A nanobody against an HNH domain-containing protein

A phenylalanine at the very start of the target chain is the landmark of this site, with binder residues from two loops gathered around its ring. The target is an HNH domain-containing protein from Candidatus Edwardsbacteria, possibly just one domain of it, and the binder is a nanobody (VHH). All structures and binding effects described here are model predictions, not experimental findings.

Target sequence: MFFSEQTLKKAWARAEGKCESTKVVDGRKVPCSRGLHWDKHGMLHEPEGWLARHRVQLANGIIDIAANCEVVCRECHRQATLETG

Starting nanobody: EVQLVESGGGTVQPGGSLRLSCEVSGTGIIIDLMGWDRQAPGKQRELVATIMSTGRIDYADSVKGRFAISRDKDKNTVYLEMNNLKPEDTAVYYCDVFYADVRLGRSVLSWGQGTQVTVSS

Modelled complex:
Amino acid sequence: MFFSEQTLKKAWARAEGKCESTKVVDGRKVPCSRGLHWDKHGMLHEPEGWLARHRVQLANGIIDIAANCEVVCRECHRQATLETG
Amino acid sequence: EVQLVESGGGTVQPGGSLRLSCEVSGTGIIIDLMGWDRQAPGKQRELVATIMSTGRIDYADSVKGRFAISRDKDKNTVYLEMNNLKPEDTAVYYCDVFYADVRLGRSVLSWGQGTQVTVSS
Repeated sequence: MFFSEQTLKKAWARAEGKCESTKVVDGRKVPCSRGLHWDKHGMLHEPEGWLARHRVQLANGIIDIAANCEVVCRECHRQATLETG
Repeated sequence: EVQLVESGGGTVQPGGSLRLSCEVSGTGIIIDLMGWDRQAPGKQRELVATIMSTGRIDYADSVKGRFAISRDKDKNTVYLEMNNLKPEDTAVYYCDVFYADVRLGRSVLSWGQGTQVTVSS
């Protein structure tokens, strides 16, 4: 588990039910703002499903605070570079 | 660094069963979500099933009731039990893992090399 329920709820309140990531459109960063549902955490087949990811971590360990917690939709989550093991 | 090793693919007849496995290894990681994607020839890659570290499970509608995802917490291994297989399930199946790298303090999504599943008579 990345974040406590208390941290997730604080980040969710800040996000106002929307994806907090940005997209690149025609070479510019624009807000994604895709609508999400609290109840669909981890449900990535749902159009309003979402995950929490870390914004910034510069020290050992995982910081469980809302400022470090980014609420993101499936599409923004899955745009990461594919890695092979 | 994370390594993902998929196994269990193969060729079966319609109505058959297969069990895929994916072992995730690495030091200093915390896993949040594991899953399976697939890509059939000429089609886009699709998410098949996911399981969160909390135990929450989600399935694509096309596999619901036929596929079962599970994990072994002690070994960081995720499984996909595939039953009543159909020709349309033919694809390369990819294991994926969403984890935090404790040393770097960032979230990472990683994918395996894939394992072929073929359903034909």

Numbering runs sequentially along each chain and follows no antibody scheme. Besides that phenylalanine, Phe2, the target offers a loop from Asp39 to His45, a strand from Leu51 to His54, a loop bearing Gly61 and Ile62, and a helical face with His77 and Arg78. The nanobody meets these with its three complementarity-determining loops (CDR1, CDR2 and CDR3) and part of its framework. Each variant makes one substitution in the best design so far and is compared with that design.

Variant 1. L109Q replaces the binder's Leu109, a CDR3 residue resting against His77 and Arg78 on the target helix. With L109Q in place, the binder is predicted to underperform the starting design by a wide margin. No reliable bound arrangement emerges. Leucine can cover a histidine ring and the hydrocarbon stem of an arginine, whereas glutamine probably brings a polar amide into a spot with no partner for it.

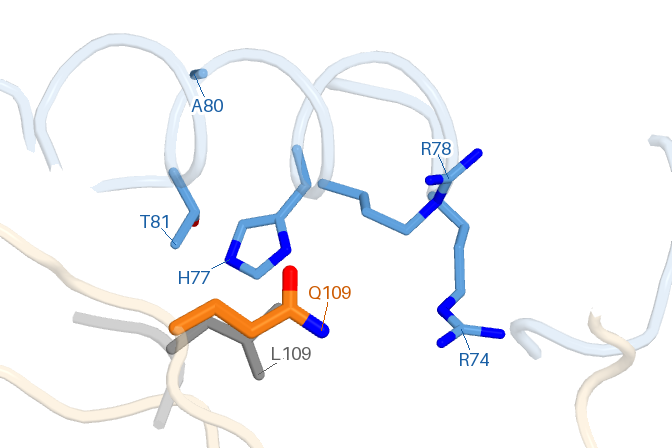
L109Q near target His77, Arg78 and Thr81, with the old side chain gray, the new one orange and target residues blue. The close-ups each come from a single predicted structure, whose polar contacts are dashed; a bond that most other predictions lack is treated as absent in the text.

Variant 2. V102Y enlarges CDR3 Val102, whose backbone hydrogen-bonds to the backbone of target Gly61. Predicted affinity is diminished, and the valine stays. The tyrosine leans on target Ile62 and binder Thr54 picks up a contact with target Met1, but the Gly61 bond is gone. Making room for the ring may shift the loop at a cost the new contacts do not repay.

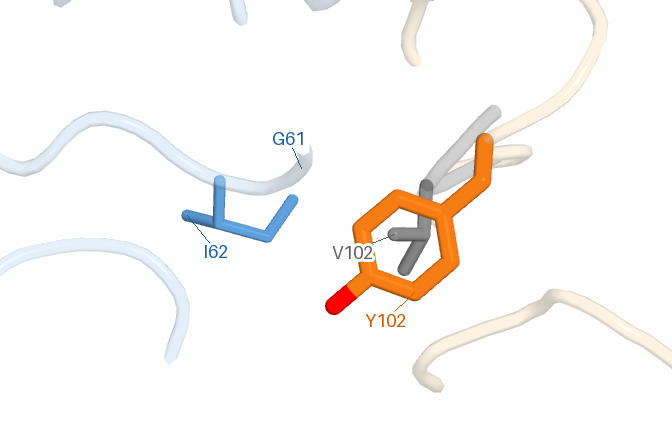
V102Y beside target Gly61 and Ile62.

Variant 3. Y59F removes the hydroxyl from CDR2 Tyr59, which only grazes target His45. Relative to the best design so far, modelled binding is essentially unchanged, and the substitution is not adopted. Phenylalanine grazes His45 in the same way, suggesting that the hydroxyl contributes little to the interface.

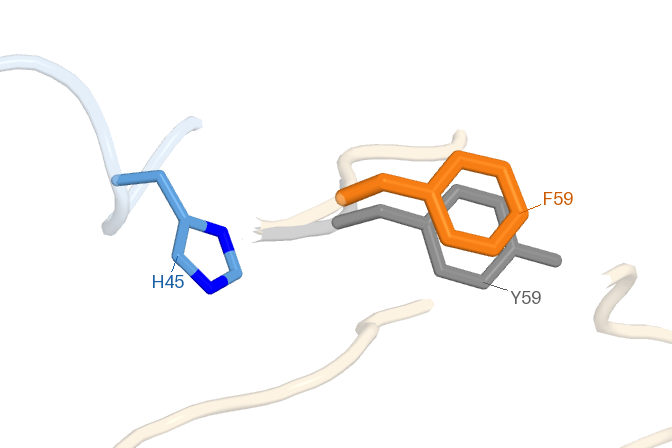
Y59F next to target His45.

Variant 4. R56D reverses the charge of CDR2 Arg56, which hydrogen-bonds to the target backbone at Asp39 and His41 and lies along Met43. Incorporating R56D is expected to reduce affinity sharply, so the arginine stays. The complex can no longer be modelled with confidence. Arginine has the reach and the donor groups to engage backbone carbonyls, while aspartate is short, cannot donate those bonds and may be repelled by Asp39.

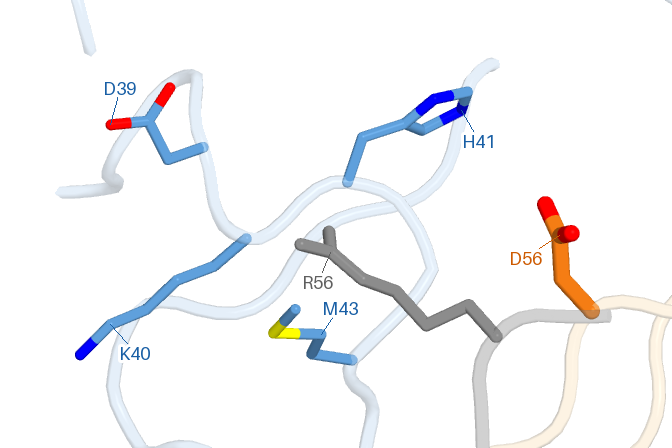
R56D with target Asp39, Lys40, His41 and Met43.

Variant 5. L104Y puts an aromatic ring in place of CDR3 Leu104, which brushes target Gln57. With L104Y in place, the binder roughly matches the best design so far in predicted binding, and the leucine is kept. The tyrosine skims target Ala59 and Gly61, while binder Ile30 gains a contact with target Phe2. The position appears too peripheral for the added bulk to matter.

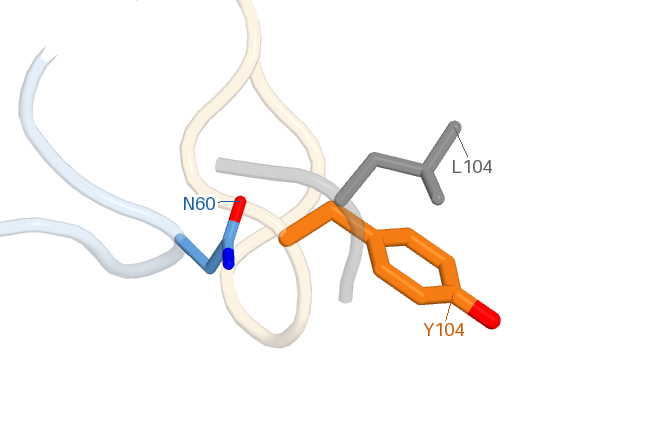
L104Y near target Asn60.

Variant 6. D32E lengthens CDR1 Asp32, which sits against target Phe2, by a single methylene. Predicted affinity improves, and this variant becomes the best design so far. Glu32 keeps the contact with Phe2 and adds a hydrogen bond to its backbone, and binder Met52 now touches target Leu51. The extra length probably brings the carboxylate within reach of a backbone amide that aspartate misses.

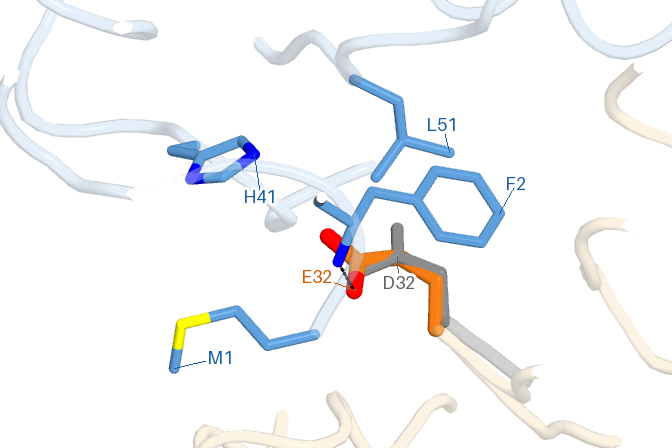
D32E among target Met1, Phe2, His41 and Leu51.

Variant 7. D96E makes the same extension at CDR3 Asp96, which is in only marginal contact with target Arg78. Relative to the best design so far, computed binding improves, and Glu96 is carried forward alongside Glu32. The glutamate forms a salt bridge with Arg78, which already pairs with framework Asp37 in the starting design, and binder Leu47 gains a contact with target Arg74. The charge is the same as before, so the gain most likely comes from reach.

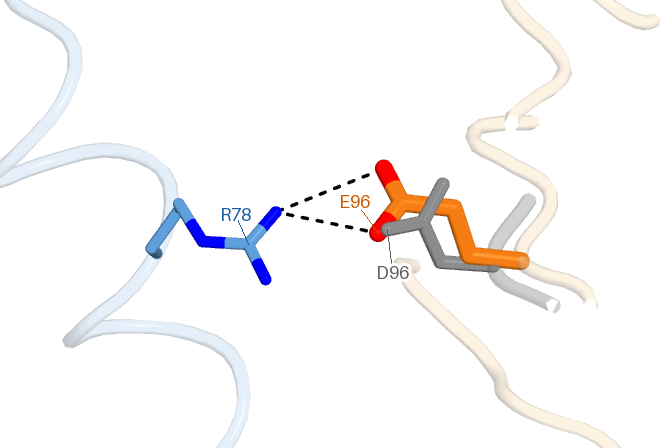
D96E facing target Arg78.

Variant 8. I57P introduces proline at CDR2 Ile57, which lightly touches target Met43. Incorporating I57P is not expected to alter affinity appreciably, and the isoleucine remains. The proline has no lasting contact with the target. Although its neighbors Arg56 and Asp58 both engage the target loop, this side chain seems to contribute little, and the backbone appears to tolerate proline's constraint.

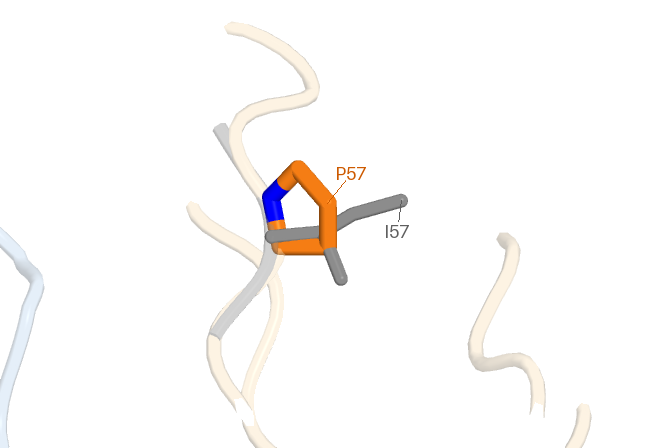
I57P, with no target residue close enough to be drawn.

Variant 9. E32F exchanges the binder's Glu32, which touches target Phe2 and hydrogen-bonds to its backbone, for phenylalanine. With E32F in place, the binder is predicted to fall far behind the best design so far, so Glu32 stays. The model finds no dependable docking. Pairing two aromatic rings can be favorable, but here the new ring forfeits the hydrogen bond and may crowd a space that suits either of the slimmer acids.

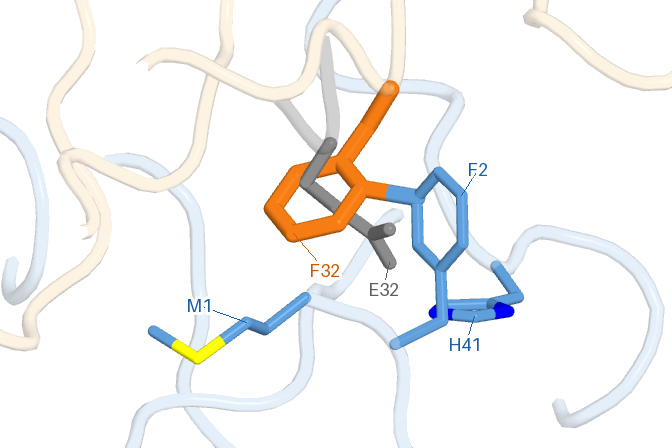
E32F with target Met1, Phe2 and His41.

Variant 10. L109F enlarges the binder's Leu109, which in the current design contacts target Thr81 as well as His77 and Arg78. Predicted affinity is diminished, and the leucine is retained. The ring keeps His77 and reaches target Leu51, but it gives up Arg78 and Thr81, and the salt bridge between binder Glu96 and Arg78 disappears. Hydrophobic character alone seems insufficient, since a larger, flat side chain may disturb the placement of Arg78.

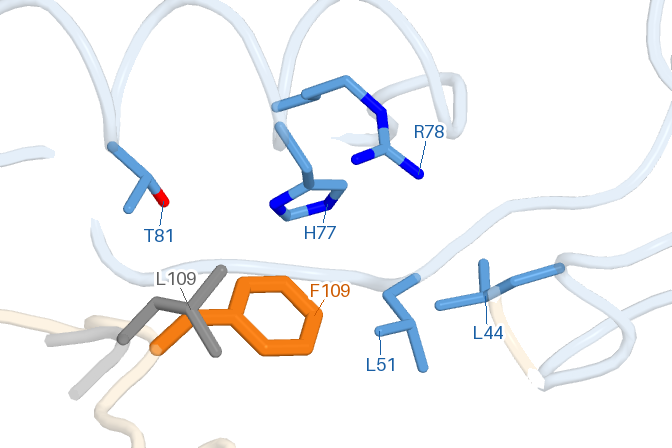
L109F among target Leu51, His77, Arg78 and Thr81.

Variant 11. V102T swaps a methyl for a hydroxyl on CDR3 Val102, which by now rests against target Ile62. Relative to the best design so far, modelled binding holds about level, and the valine stays. Threonine trades the Ile62 contact for the backbone hydrogen bond to Gly61 seen in the starting design. Taken with the tyrosine variant, this suggests that compact size matters more here than polarity.

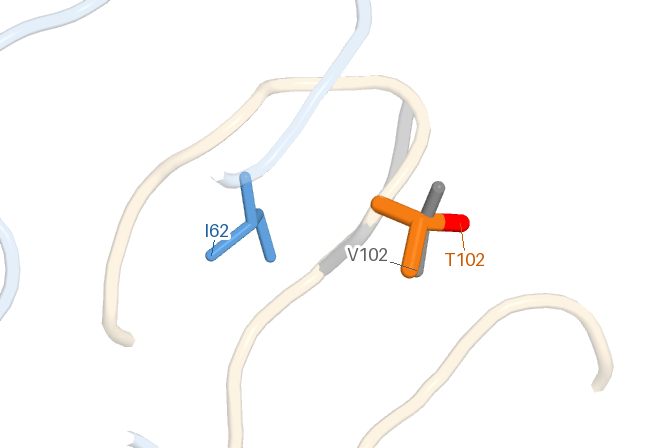
V102T beside target Ile62.

Variant 12. L109Q is tried again, now with Glu32 and Glu96 present and with the binder's Leu109 against target His77, Arg78 and Thr81. Incorporating L109Q is expected to reduce affinity severely, and it is again set aside. As before, the binder cannot be placed with any certainty. The two glutamates apparently cannot make up for the loss of nonpolar contact with the helix.

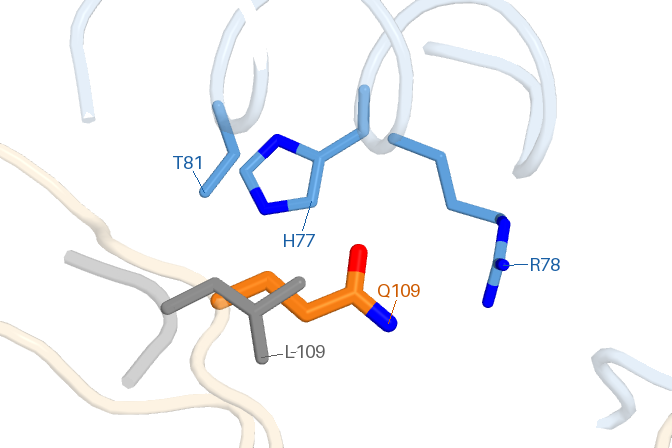
L109Q with target His77, Arg78 and Thr81.

Variant 13. S107W puts tryptophan at CDR3 Ser107, which nestles against target Phe2 and Arg53 and hydrogen-bonds to both the backbone and the side chain of His54. With S107W in place, the binder is predicted to perform far below the best design so far, and the serine is kept. No trustworthy complex results. The indole is probably much too large for this niche, and it removes the hydroxyl available to His54.

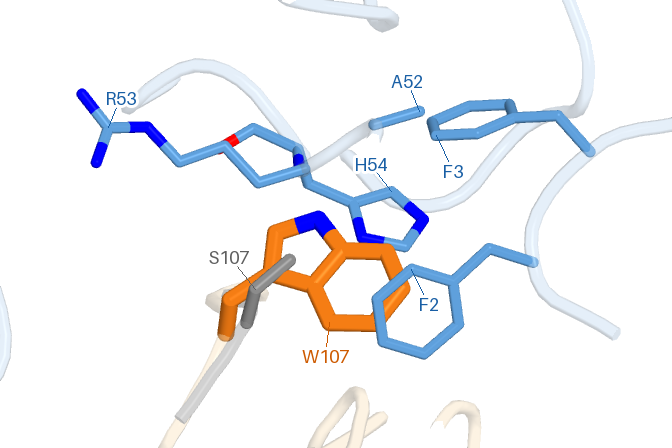
S107W laid onto the earlier design's pose, with target Phe2, Arg53 and His54.

Variant 14. R106F replaces CDR3 Arg106, which makes only glancing contact with target Ile62. Predicted affinity is retained at about the same level, and the substitution is not carried forward. The phenylalanine settles against target Gln57. Losing a charge and gaining a ring with so little effect suggests a permissive position at the rim of the interface.

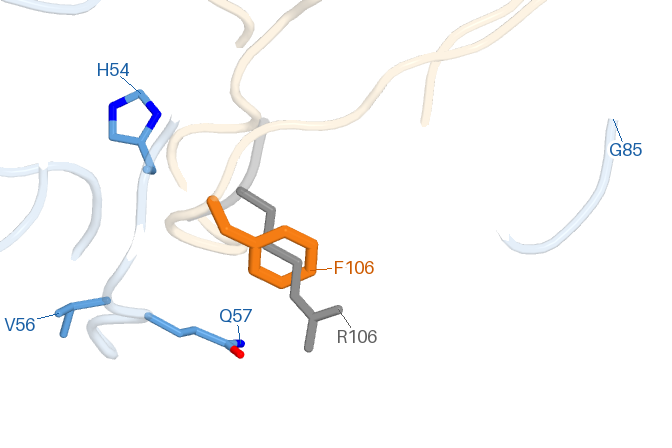
R106F near target His54, Val56 and Gln57.

Variant 15. L109M offers an unbranched hydrophobic side chain in place of the binder's Leu109, which covers target His77, Arg78 and Thr81. Relative to the best design so far, computed binding deteriorates, so the leucine stays. Methionine only brushes His77 and Arg78, and binder Leu47 loses its contact with target Arg74. Both methionine and phenylalanine cost less than glutamine, which suggests that the position needs a nonpolar side chain first and leucine's branched shape second.

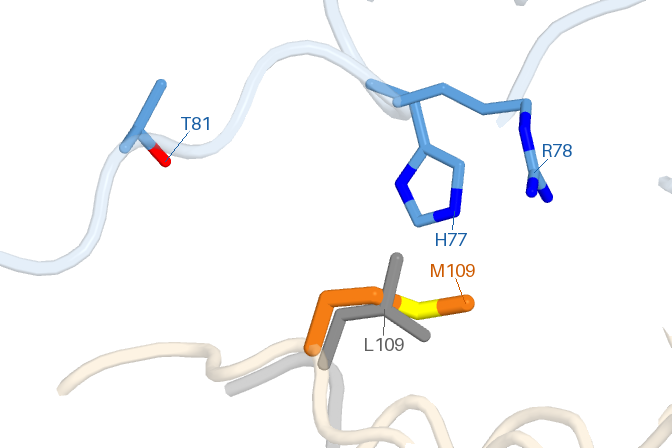
L109M against target His77, Arg78 and Thr81.

Variant 16. F98S strips the ring from CDR3 Phe98, which sits among target Phe2, Leu51, Arg53 and His77. Incorporating F98S is expected to reduce affinity greatly, and the phenylalanine remains. The prediction no longer settles on a credible binding mode. The ring bridges the target's N-terminus, strand and helix, and serine would likely leave a cavity where they meet.

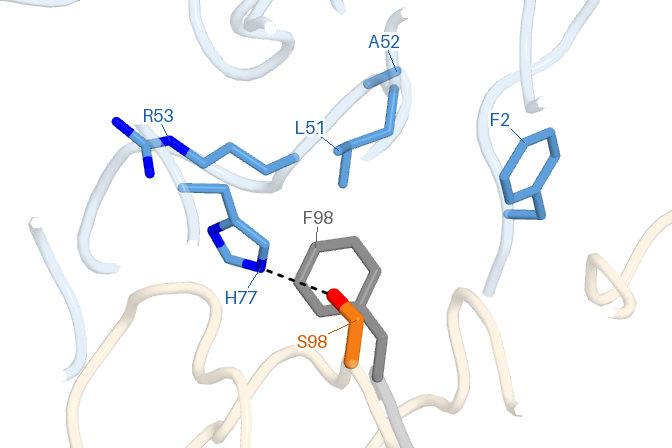
F98S among target Phe2, Leu51, Arg53 and His77.

Variant 17. V108S makes CDR3 Val108, which has no persistent contact with the target, smaller and more polar. With V108S in place, the binder is predicted to be about level with the best design so far, which is left as it is. The serine also stays clear of the target. Lying between Ser107 and Leu109, this side chain presumably points away from the surface they engage.

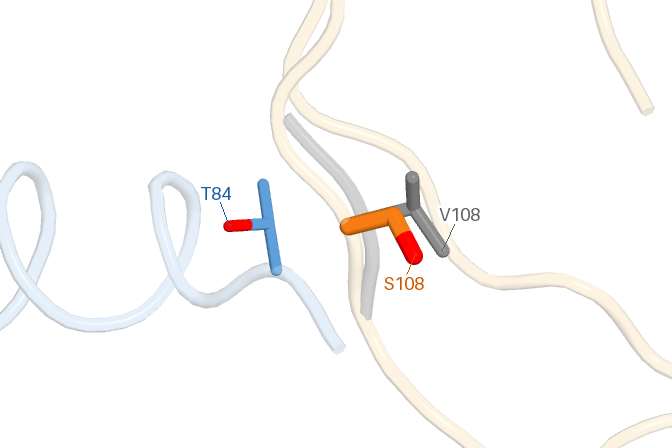
V108S near target Thr84.

Variant 18. S107T adds a methyl group to the binder's Ser107, which touches target Phe2 and Arg53 and hydrogen-bonds to the backbone and side chain of His54. Predicted affinity is greatly diminished, and the serine stays. Threonine still contacts Phe2 and His54 and keeps the backbone bond, but it loses the bond to the His54 side chain and the contact with Arg53. Binder Val102 also leaves target Ile62. Together with the tryptophan variant, this points to a niche too tight for even slight extra bulk.

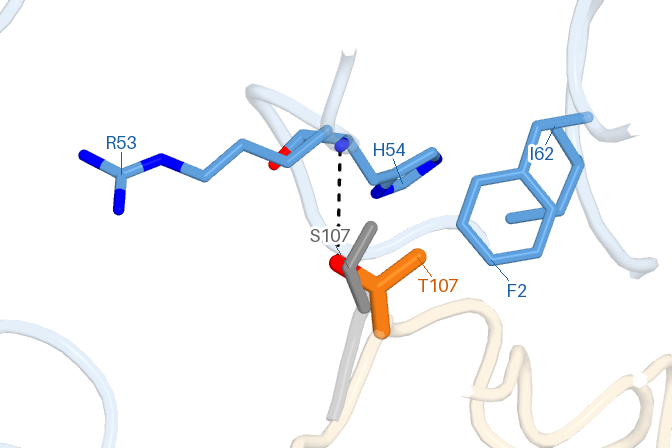
S107T with target Phe2, Arg53, His54 and Ile62.

Variant 19. D58W replaces CDR2 Asp58, which lies against target Met43 and His45 and hydrogen-bonds to the backbone of Leu44 and His45 and to the His45 side chain. Relative to the best design so far, modelled binding deteriorates steeply, and the aspartate is retained. The variant yields no convincing bound structure. Tryptophan cannot reproduce the compact carboxylate's network of bonds, and its bulk probably collides with the loop.

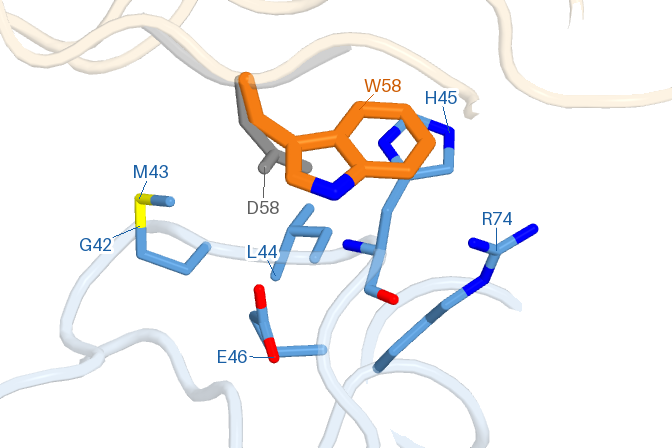
D58W laid onto the earlier design's pose, with target Met43, Leu44 and His45.

The best design overall is variant 7, which carries D32E and D96E. It is predicted to bind far better than the starting nanobody, and its interface is modelled with confidence.

Final nanobody: EVQLVESGGGTVQPGGSLRLSCEVSGTGIIIELMGWDRQAPGKQRELVATIMSTGRIDYADSVKGRFAISRDKDKNTVYLEMNNLKPEDTAVYYCEVFYADVRLGRSVLSWGQGTQVTVSS

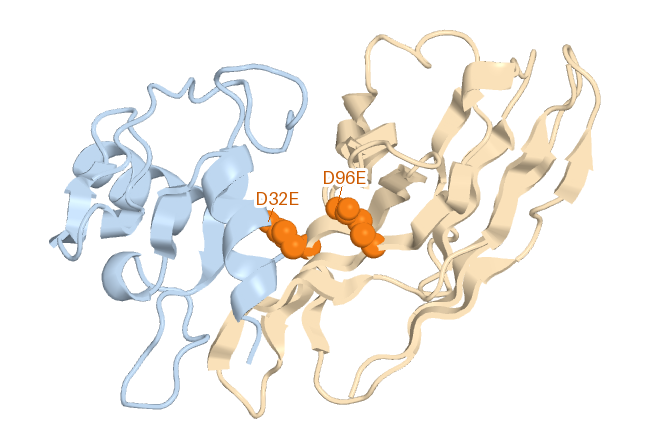
The whole final complex, with the target pale blue, the binder pale orange and the side chains that differ from the start shown as orange spheres.

For this target, the predictions favor a closely fitted nonpolar center surrounded by polar groups of just the length needed. In the center, they favor the binder's Phe98 between target Phe2, Leu51, Arg53 and His77, and its Leu109 against His77, Arg78 and Thr81. Around it, they prefer glutamate to aspartate at binder position 32, reaching the Phe2 backbone, and at position 96, pairing with Arg78. They also favor the small hydroxyl side chain of Ser107 at target His54, and the donor Arg56 and acceptor Asp58 along the target loop from Asp39 to His45. Binder Leu33, Asp37, Leu47 and Met52 make modelled contacts too, but were not varied.

Binder positions 57, 59, 104, 106 and 108 each accept the one substitution tried with little predicted effect, and position 102 suits a compact valine or threonine. What the predictions advise against is shrinking Phe98, reversing the charge of Arg56, placing large rings at 32, 58 or 102, making 109 polar or changing its shape, and adding even a methyl group at 107.